# Side-chain replacements in a minibinder against FliS

The target was the flagellar secretion chaperone FliS from Epsilonproteobacteria.

Target sequence: MTSNLAYNTYAQNNIGVESPEKLIQMMYEGILRFNMQAKRSMNENDIERRTYWINRSSAVISELINVLDYNQGDVSHYLAGLYTYQLRLLVEANLHNDSTKLDEINQVFKGLLEAWKESTNVASQA

Starting binder sequence: DPALELFEEQVEEVEEEVDEDDDERSPVNREAARFFRENGPDVVGVLLSFSLETLEGLRDFILEDDEAELQ

Here is the predicted structure of the unmutated complex.
Amino acid sequence: MTSNLAYNTYAQNNIGVESPEKLIQMMYEGILRFNMQAKRSMNENDIERRTYWINRSSAVISELINVLDYNQGDVSHYLAGLYTYQLRLLVEANLHNDSTKLDEINQVFKGLLEAWKESTNVASQA
Amino acid sequence: DPALELFEEQVEEVEEEVDEDDDERSPVNREAARFFRENGPDVVGVLLSFSLETLEGLRDFILEDDEAELQ
């Protein structure tokens, strides 16, 4: 309630640096959205848009892997493995035009997003 | 070991109880949810350790695609 209240005031829309917690939520939401757009592109038989959206999703996930600090222990290693697995699913989804892989990926990130919101109180801050 | 047997039963029941649509919920996906529940504070710490520059860059990348990227 104390200094966190001042930070939440900053989250208006112009001076607002979104809280780090909100930025991570947006990151997960972005991945979900890109994968959903890839799935829609598959349903429309639009290979170019499918690949575009999968590449956008892959770029976010790759950056997450790239910035992990492995000195923080087993959790960082688990996250790297988990994110790497999602990248493999994205490759499989695009290579085989397989929307079930996109569904699998989004189930993971939806679960991570929900757990993130519960652990960080982002929903109560919004 | 009864605890191990119970865990194995729960995994098997999830696979059986979940219909074919839950192939989308691979063992990896179910394990990820459990991992977050068991390691929540540590996961929070790892992700919040990302630099603000990294997080803002990701936000900017994500927001670029809202309206102009395809149309």
């Amino acid at each position: 309630m104390t200094s966190n209240l001042a930070y939440n005031t900053y989250a208006q829309n112009n001076i607002g640096v979104e809280s780090p917690e909100k930025l991570i939520q947006m990151m997960y939401e972005g991945i979900l959205r890109f994968n959903m757009q890839a799935k829609r592109s598959m349903n429309e038989n639009d290979i170019e848009r499918r690949t575009y959206w999968i590449n956008r999703s892959s770029a976010v996930i790759s950056e997450l892997i790239n910035v992990l600090d492995y000195n923080q222990g087993d959790v960082s290693h688990y996250l790297a493995g988990l994110y790497t697995y999602q990248l493999r699913l994205l490759v499989e989804a695009n290579l085989h035009n397989d929307s079930t892989k996109l569904d699998e990926i989004n189930q993971v990130f939806k679960g991570l997003l929900e757990a993130w919101k519960e652990s960080t109180n982002v929903a109560s801050q919004a | 070991d009864p605890a191990l047997e119970l865990f194995e039963e729960q995994v098997e029941e999830v696979e059986e109880e979940v219909d074919e649509d839950d192939d989308e919920r691979s063992p990896v996906n179910r394990e990820a949810a459990r991992f977050f529940r068991e390691n929540g504070p540590d996961v929070v710490g790892v992700l919040l350790s990302f630099s603000l520059e990294t997080l803002e860059g990701l936000r900017d990348f994500i927001l670029e695609d809202d309206e102009a990227e395809l149309q």

All structures, and every gain, loss or neutral effect described here, were computed rather than measured.

## Val46 to Ser and Ile62 to Val

The first variant changed binder Val46 to Ser and Ile62 to Val, and scored far below the starting design. Val46, in helix 2, had rested against target Gln72, Val75 and Leu79, while Ile62, in helix 3, had covered target Met27, Gly30 and Phe34. The variant could not be placed reliably on FliS. Both replacements removed nonpolar bulk, so either may have been responsible.

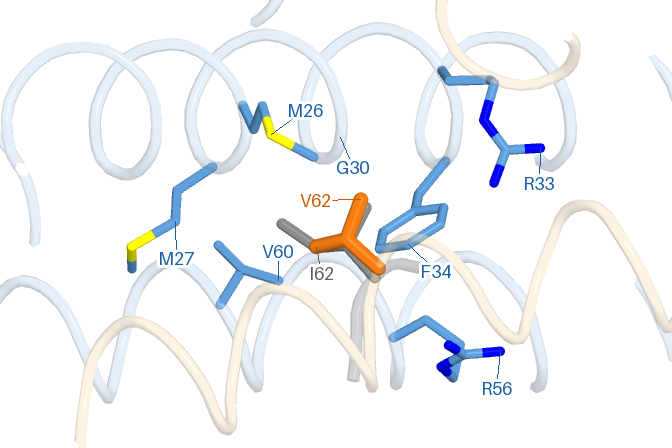
Binder Ile62 to Val, with the old side chain in gray, the new one in orange, and target residues including Met27, Gly30 and Phe34 in blue. Each close-up shows one of several predicted models, with close polar atoms joined by dashes; only those that persist from model to model count as bonds in the text.

## Leu55 to His and Arg59 to Lys

With Leu55 to His and Arg59 to Lys in helix 3, the modelled interface deteriorated relative to the start. Leu55 had touched target Pro20, Leu23 and Ile24, whereas histidine reached only Leu23. Lys59 preserved the salt bridge to target Glu18, which made poorer nonpolar packing at position 55 the likelier cause, although the two replacements were not separated.

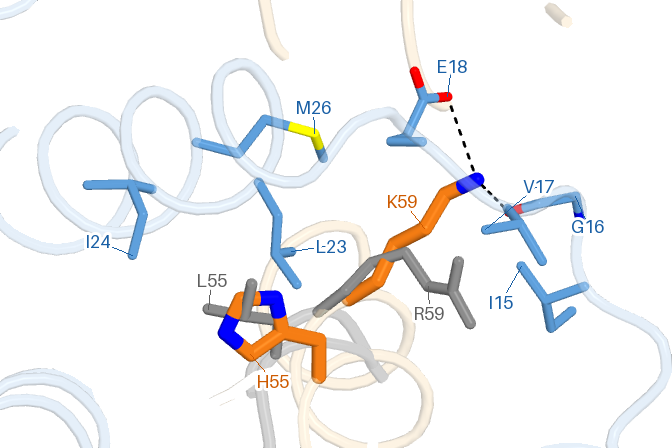
Binder Leu55 to His and Arg59 to Lys, near target Glu18, Leu23, Ile24 and Met26.

## Arg59 to Ser and Asp65 to Glu

Combining Arg59 to Ser with Asp65 to Glu, both in helix 3, left the modelled interface about unchanged. Serine gave up the salt bridge to target Glu18, and Glu65 lost the contact that aspartate had made with target Arg56. Neither interaction appeared essential, and the starting design was retained.

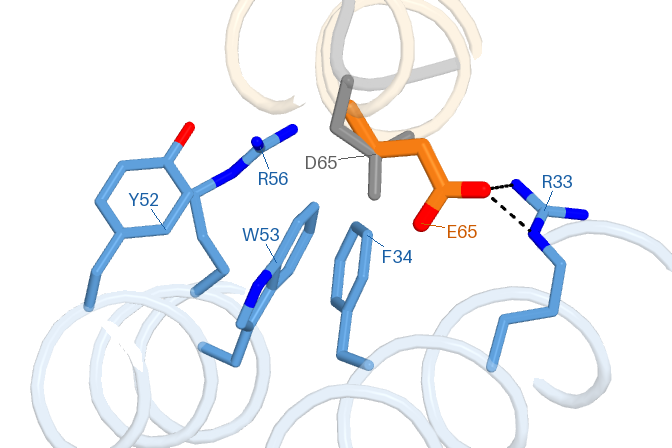
Binder Asp65 to Glu, with target Arg33, Trp53 and Arg56.

## Glu24 to Asp and Phe61 to Tyr

A variant carrying Glu24 to Asp in a loop and Phe61 to Tyr in helix 3 scored about level with the start and was set aside. Position 24 hardly engaged FliS in either form. Tyrosine kept the contacts with target Arg56, Ala59 and Val60, lost Phe34 and added a hydrogen bond to Arg56, possibly an even exchange.

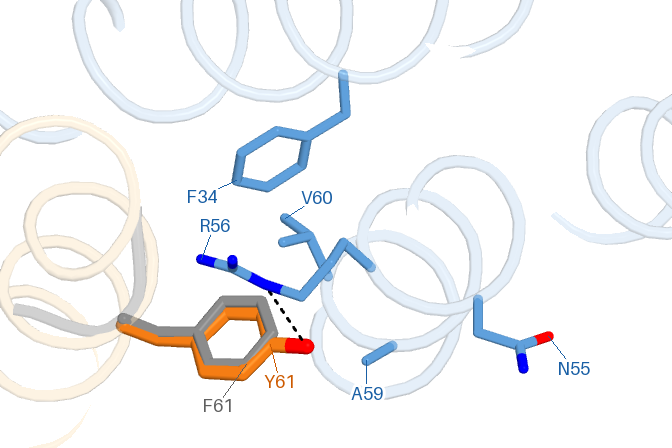
Binder Phe61 to Tyr, among target Phe34, Arg56, Ala59 and Val60.

## Arg25 to Tyr and Phe36 to Val

Changing Arg25 to Tyr in the same loop and Phe36 to Val in helix 2 made little difference, and neither was kept. Tyr25 only grazed target Glu104, where arginine had had no stable partner. Val36 still met target Leu112 and Ala115, suggesting that this patch did not require an aromatic ring.

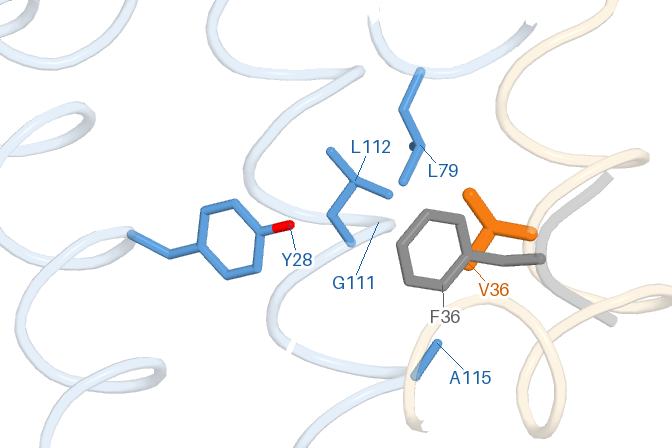
Binder Phe36 to Val, beside target Tyr28, Leu112 and Ala115.

## Leu47 to Tyr and Asp65 to Arg

When the starting design received Leu47 to Tyr and Asp65 to Arg, the modelled interface deteriorated sharply. Leu47, in helix 2, had nestled among target Ile24, Tyr28 and Trp116, and Asp65 had adjoined target Arg56. Tyrosine may have crowded the first site, or arginine may have been repelled at the second, but no dependable complex emerged to distinguish these explanations.

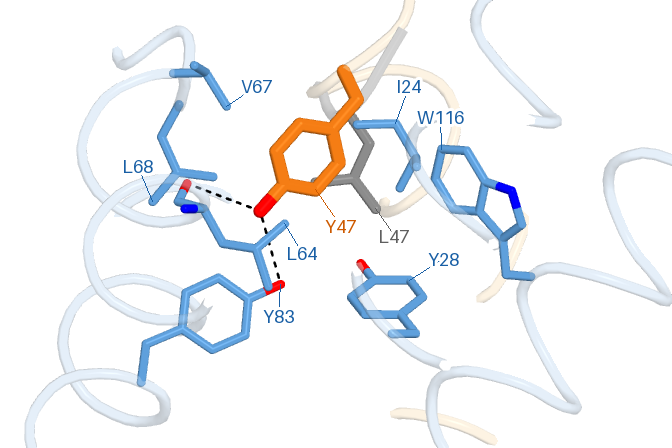
Binder Leu47 to Tyr, with target Ile24, Tyr28 and Trp116.

## Phe36 to Met and Ile62 to Asn

Phe36 to Met together with Ile62 to Asn scored far below the start. The binder's position was too uncertain for new contacts to be read. Since position 36 had already tolerated valine, suspicion fell on placing polar asparagine against target Met27, Gly30 and Phe34. Both variants that altered Ile62 had fared very poorly, though each included a second replacement.

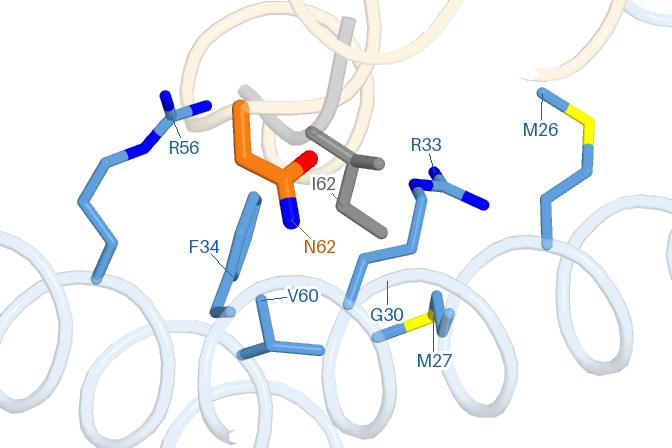
Binder Ile62 to Asn, near target Met27, Gly30, Arg33 and Phe34.

## Asp21 to Leu

The single loop replacement Asp21 to Leu improved the modelled interface and gave the best design so far. Aspartate had made no lasting contact, whereas leucine lay against target Asp103 and Gln107. Added packing and the removal of a negative charge near Asp103 may both have helped. Elsewhere, binder Phe7 gained contact with target Met26, and binder Asp19 formed a salt bridge with target Lys110.

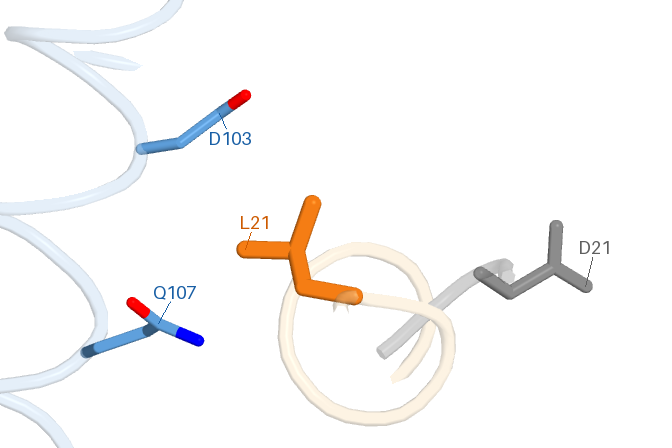
Binder Asp21 to Leu beside target Asp103 and Gln107, with the old binder superimposed on the new pose.

## Phe36 to Met and Leu58 to Ile

On the Leu21 design, Phe36 to Met with Leu58 to Ile had a neutral effect and was not carried forward. Methionine maintained the contacts with target Leu112 and Ala115, further implicating Asn62 in the earlier steep decline. In helix 3, Ile58 retained target Met27 and Glu63 but lost Val60, without evident cost.

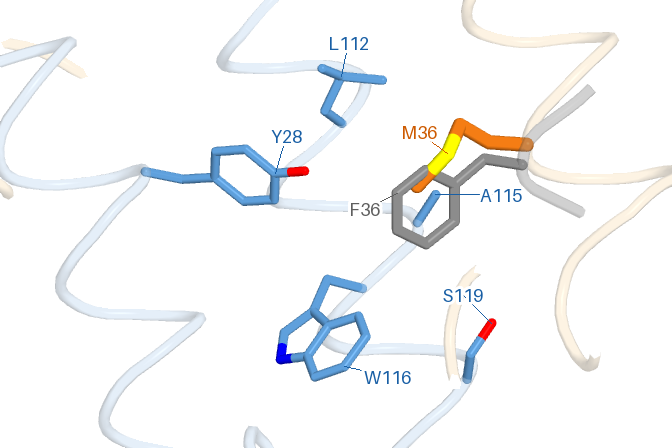
Binder Phe36 to Met, with target Tyr28, Leu112, Ala115 and Trp116.

## Leu21 to His

Changing Leu21 to His produced a variant that scored below the best design so far. Histidine lost target Asp103 and only brushed Gln107, while binder Asp19 came close to the similarly charged target Glu114. The result suggested that leucine contributed through its packing, beyond simply removing an acid. Leu21 stayed.

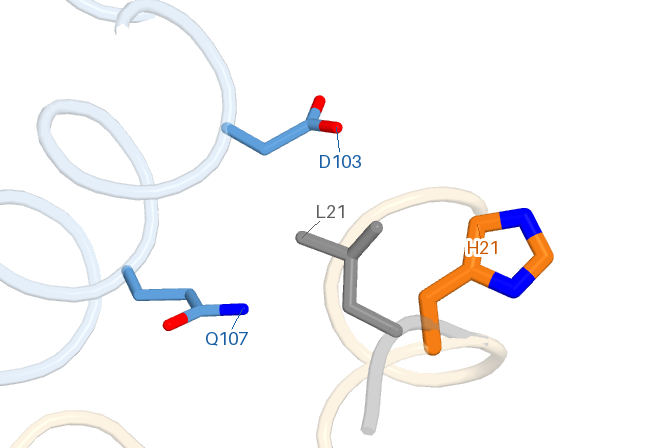
Binder Leu21 to His, next to target Asp103 and Gln107.

## Val11 to His

With Val11 to His in helix 1, the modelled interface deteriorated. Both side chains touched target Glu29, so that contact did not explain the decline. The larger ring may have shifted its neighbours, since binder Gln10 lost a hydrogen bond to target Arg33 and binder Val18 parted from target Gln107.

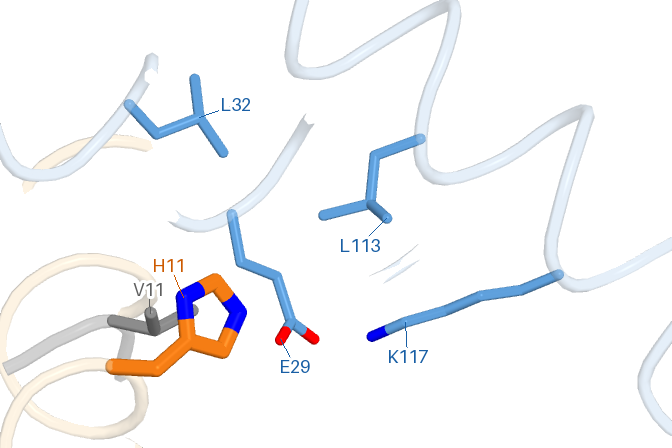
Binder Val11 to His, near target Glu29, Leu32, Leu113 and Lys117.

## Phe7 to Asn and Glu17 to Val

Two helix 1 replacements, Phe7 to Asn and Glu17 to Val, together scored below the Leu21 design. Phe7 had spanned target Met26, Glu29, Gly30 and Arg33, and Glu17 had leaned on target Met36. Neither shorter side chain held a contact. Losing the broad aromatic surface plausibly mattered, but its share could not be isolated.

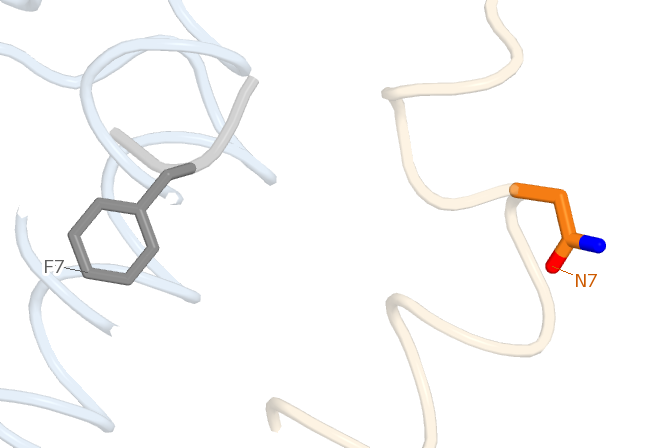
Binder Phe7 to Asn, with the old binder superimposed on the new pose and no target residue near enough to be drawn.

## Asn29 to Ala and Glu67 to Val

Binder Asn29 to Ala with Glu67 to Val scored above the Leu21 design, and both were carried forward. In helix 2, alanine kept the contacts with target Gln107 and Val108, while binder Ala33 newly reached target Gly111 and binder Phe36 reached target Tyr28. A small, helix-favoring residue may have let this helix settle closer. Binder position 67, in helix 3, had no persistent contact before or after, although an indirect contribution remained possible.

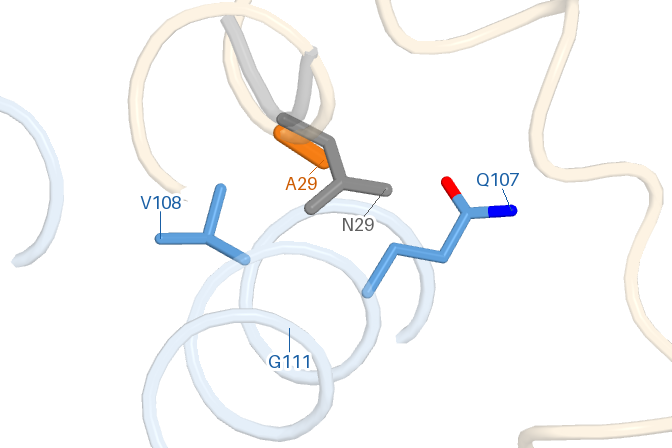
Binder Asn29 to Ala, with target Gln107, Val108 and Gly111.

## Phe50 to Met

Phe50 to Met, in the loop between helices 2 and 3, improved the modelled interface and joined the best design so far. Phenylalanine had contacted target Met27, Val67 and Leu68; methionine kept the first two and traded Leu68 for Ile24. Its flexible, nonpolar chain probably fitted the space between these target helices better than a rigid ring.

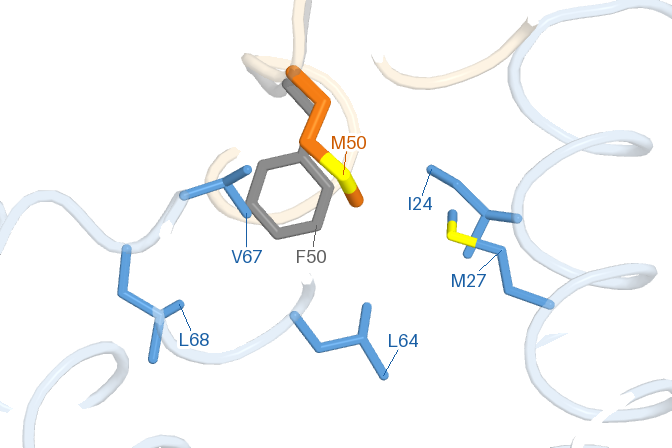
Binder Phe50 to Met, among target Ile24, Met27, Val67 and Leu68.

## Ser26 to Thr and Ser49 to Glu

With Ser26 to Thr and Ser49 to Glu, the variant scored on a par with the Met50 design and was not adopted. Loop residue Thr26 made fuller contact with target Glu104 than serine had, while position 49, at the end of helix 2, remained peripheral. Losses elsewhere, including that between binder Met50 and target Ile24, may have offset any gain.

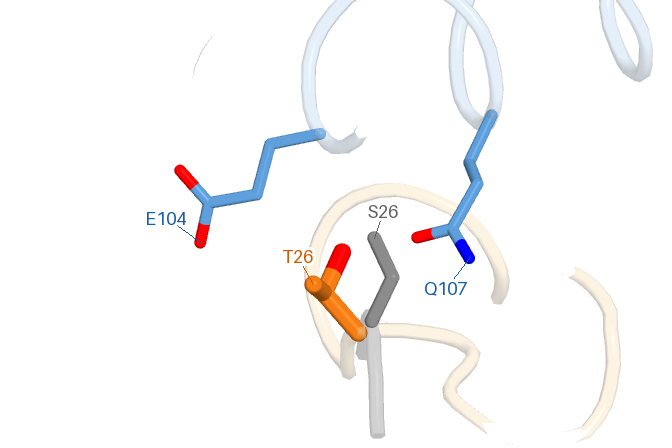
Binder Ser26 to Thr, beside target Glu104 and Gln107.

## Met50 to Arg and Asp65 to Pro

Met50 to Arg combined with Asp65 to Pro scored far below the best design so far. Arginine left target Ile24, Met27 and Val67, hydrogen bonding instead to the backbone of target Asn66 and Leu68. Proline lost the salt bridge to target Arg56 and the hydrogen bond to target Tyr52 that Asp65 made in this design, and may have distorted helix 3. Either the vacated nonpolar site or the proline could have been costly.

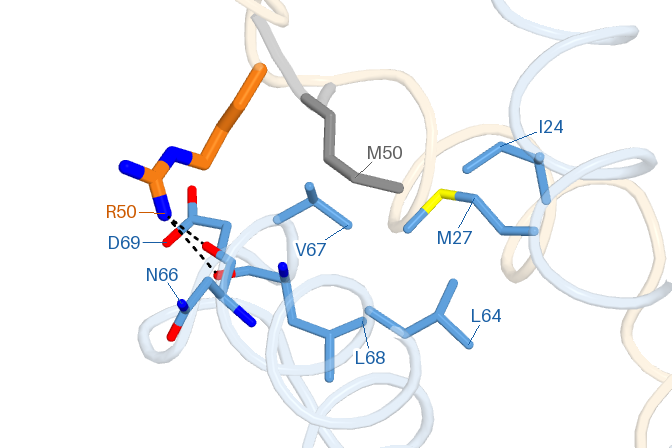
Binder Met50 to Arg, with target Ile24, Met27, Asn66, Leu68 and Asp69.

## Glu56 to Pro and Leu58 to Val

After Glu56 to Pro and Leu58 to Val were introduced into the Met50 design, the modelled interface deteriorated. Glu56 had only skimmed target Leu23, so any harm from proline probably came through disturbing helix 3. The shorter Val58 kept target Met27 but no longer reached Glu63, offering a second possible cause.

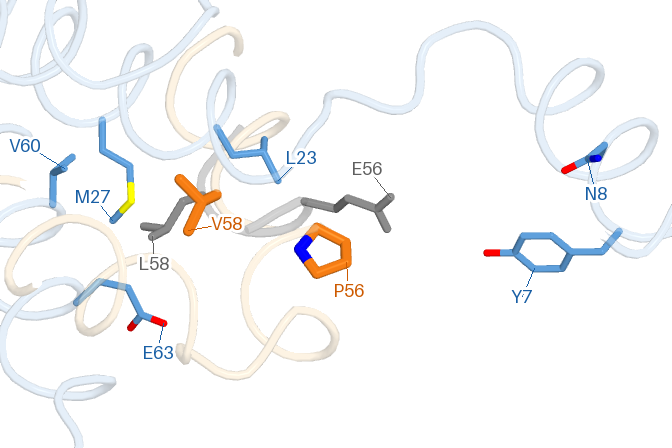
Binder Glu56 to Pro and Leu58 to Val, near target Leu23, Met27, Val60 and Glu63.

## Phe35 to Ala

Phe35 to Ala in helix 2 left the modelled interface essentially as it was, and Phe35 was retained. Alanine lost target Val75 but still touched Tyr78. The ring therefore seemed to contribute little, or its loss was balanced by new contacts such as that of binder Phe36 with target Trp116.

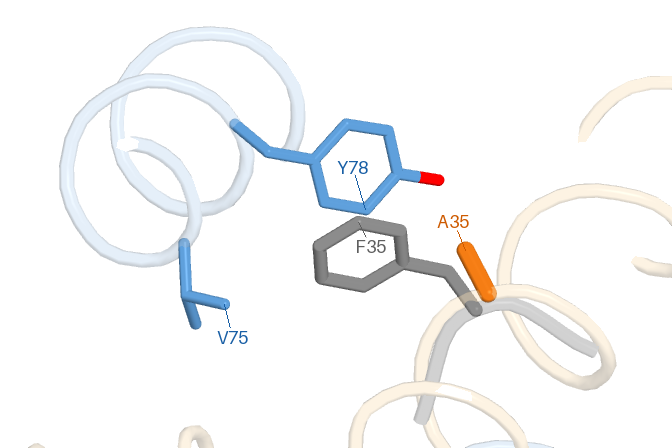
Binder Phe35 to Ala, next to target Val75 and Tyr78.

## Leu58 to Met and Asp66 to Val

The helix 3 pair Leu58 to Met and Asp66 to Val scored above the Met50 design, and both were kept. Met58 reached target Val60 as well as Met27 and Glu63. Val66 surrendered a salt bridge to target Arg33, which binder Asp65 took over. Methionine may have filled its site more fully, but losing Val60 had carried no evident cost with isoleucine, and neither replacement could be credited alone.

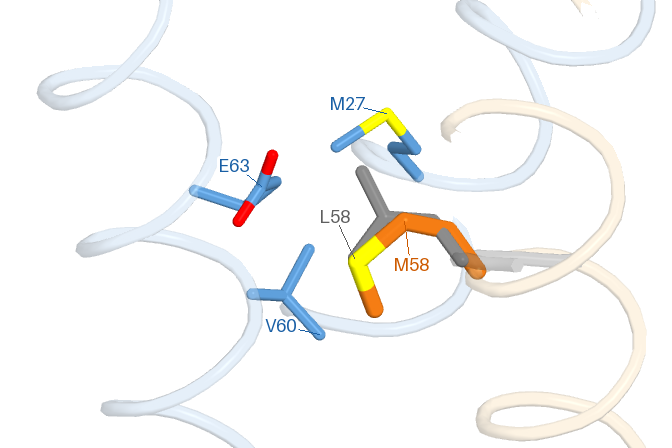
Binder Leu58 to Met, among target Met27, Val60 and Glu63.

## The final design and what FliS favored

The best design overall carried Asp21 to Leu, Asn29 to Ala, Phe50 to Met, Leu58 to Met, Asp66 to Val and Glu67 to Val. It scored far above the start, and its interface was predicted with confidence.

Final binder sequence: DPALELFEEQVEEVEEEVDELDDERSPVAREAARFFRENGPDVVGVLLSMSLETLEGMRDFILEDVVAELQ

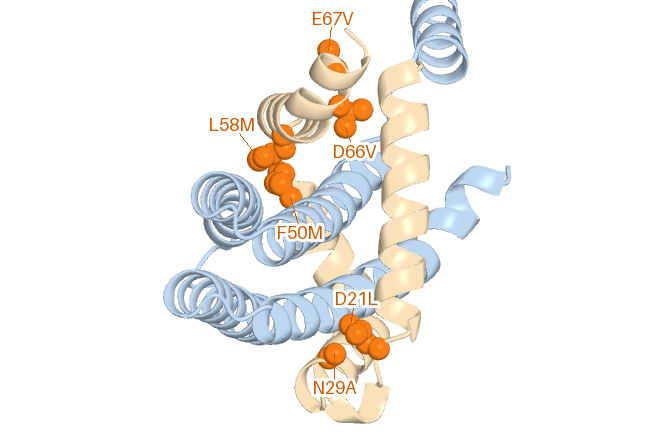
The final complex, with the target in pale blue, the binder in pale orange and the side chains that differ from the start as orange spheres.

The predictions favored a largely nonpolar binder face. Leu47, Met50, Leu55, Met58 and Ile62 covered the surface around target Ile24 and Met27, with an aromatic residue at position 61 over target Ala59 and Val60. The clearest evidence, from single replacements, supported flexible methionine at binder position 50, leucine at 21 against target Asp103 and Gln107, and valine over histidine at 11. Paired replacements more tentatively supported phenylalanine at 7, alanine at 29 and methionine at 58. Position 36 accepted several nonpolar side chains, while the Phe35 ring and the Arg59 salt bridge appeared dispensable.

The predictions disfavored variants with smaller or more polar residues at binder positions 7, 46 and 62, tyrosine at 47, arginine at 50, histidine at 55, or proline in helix 3. Each of these came with a second replacement, but together they argued for keeping the nonpolar contacts closely fitted and the supporting helices intact.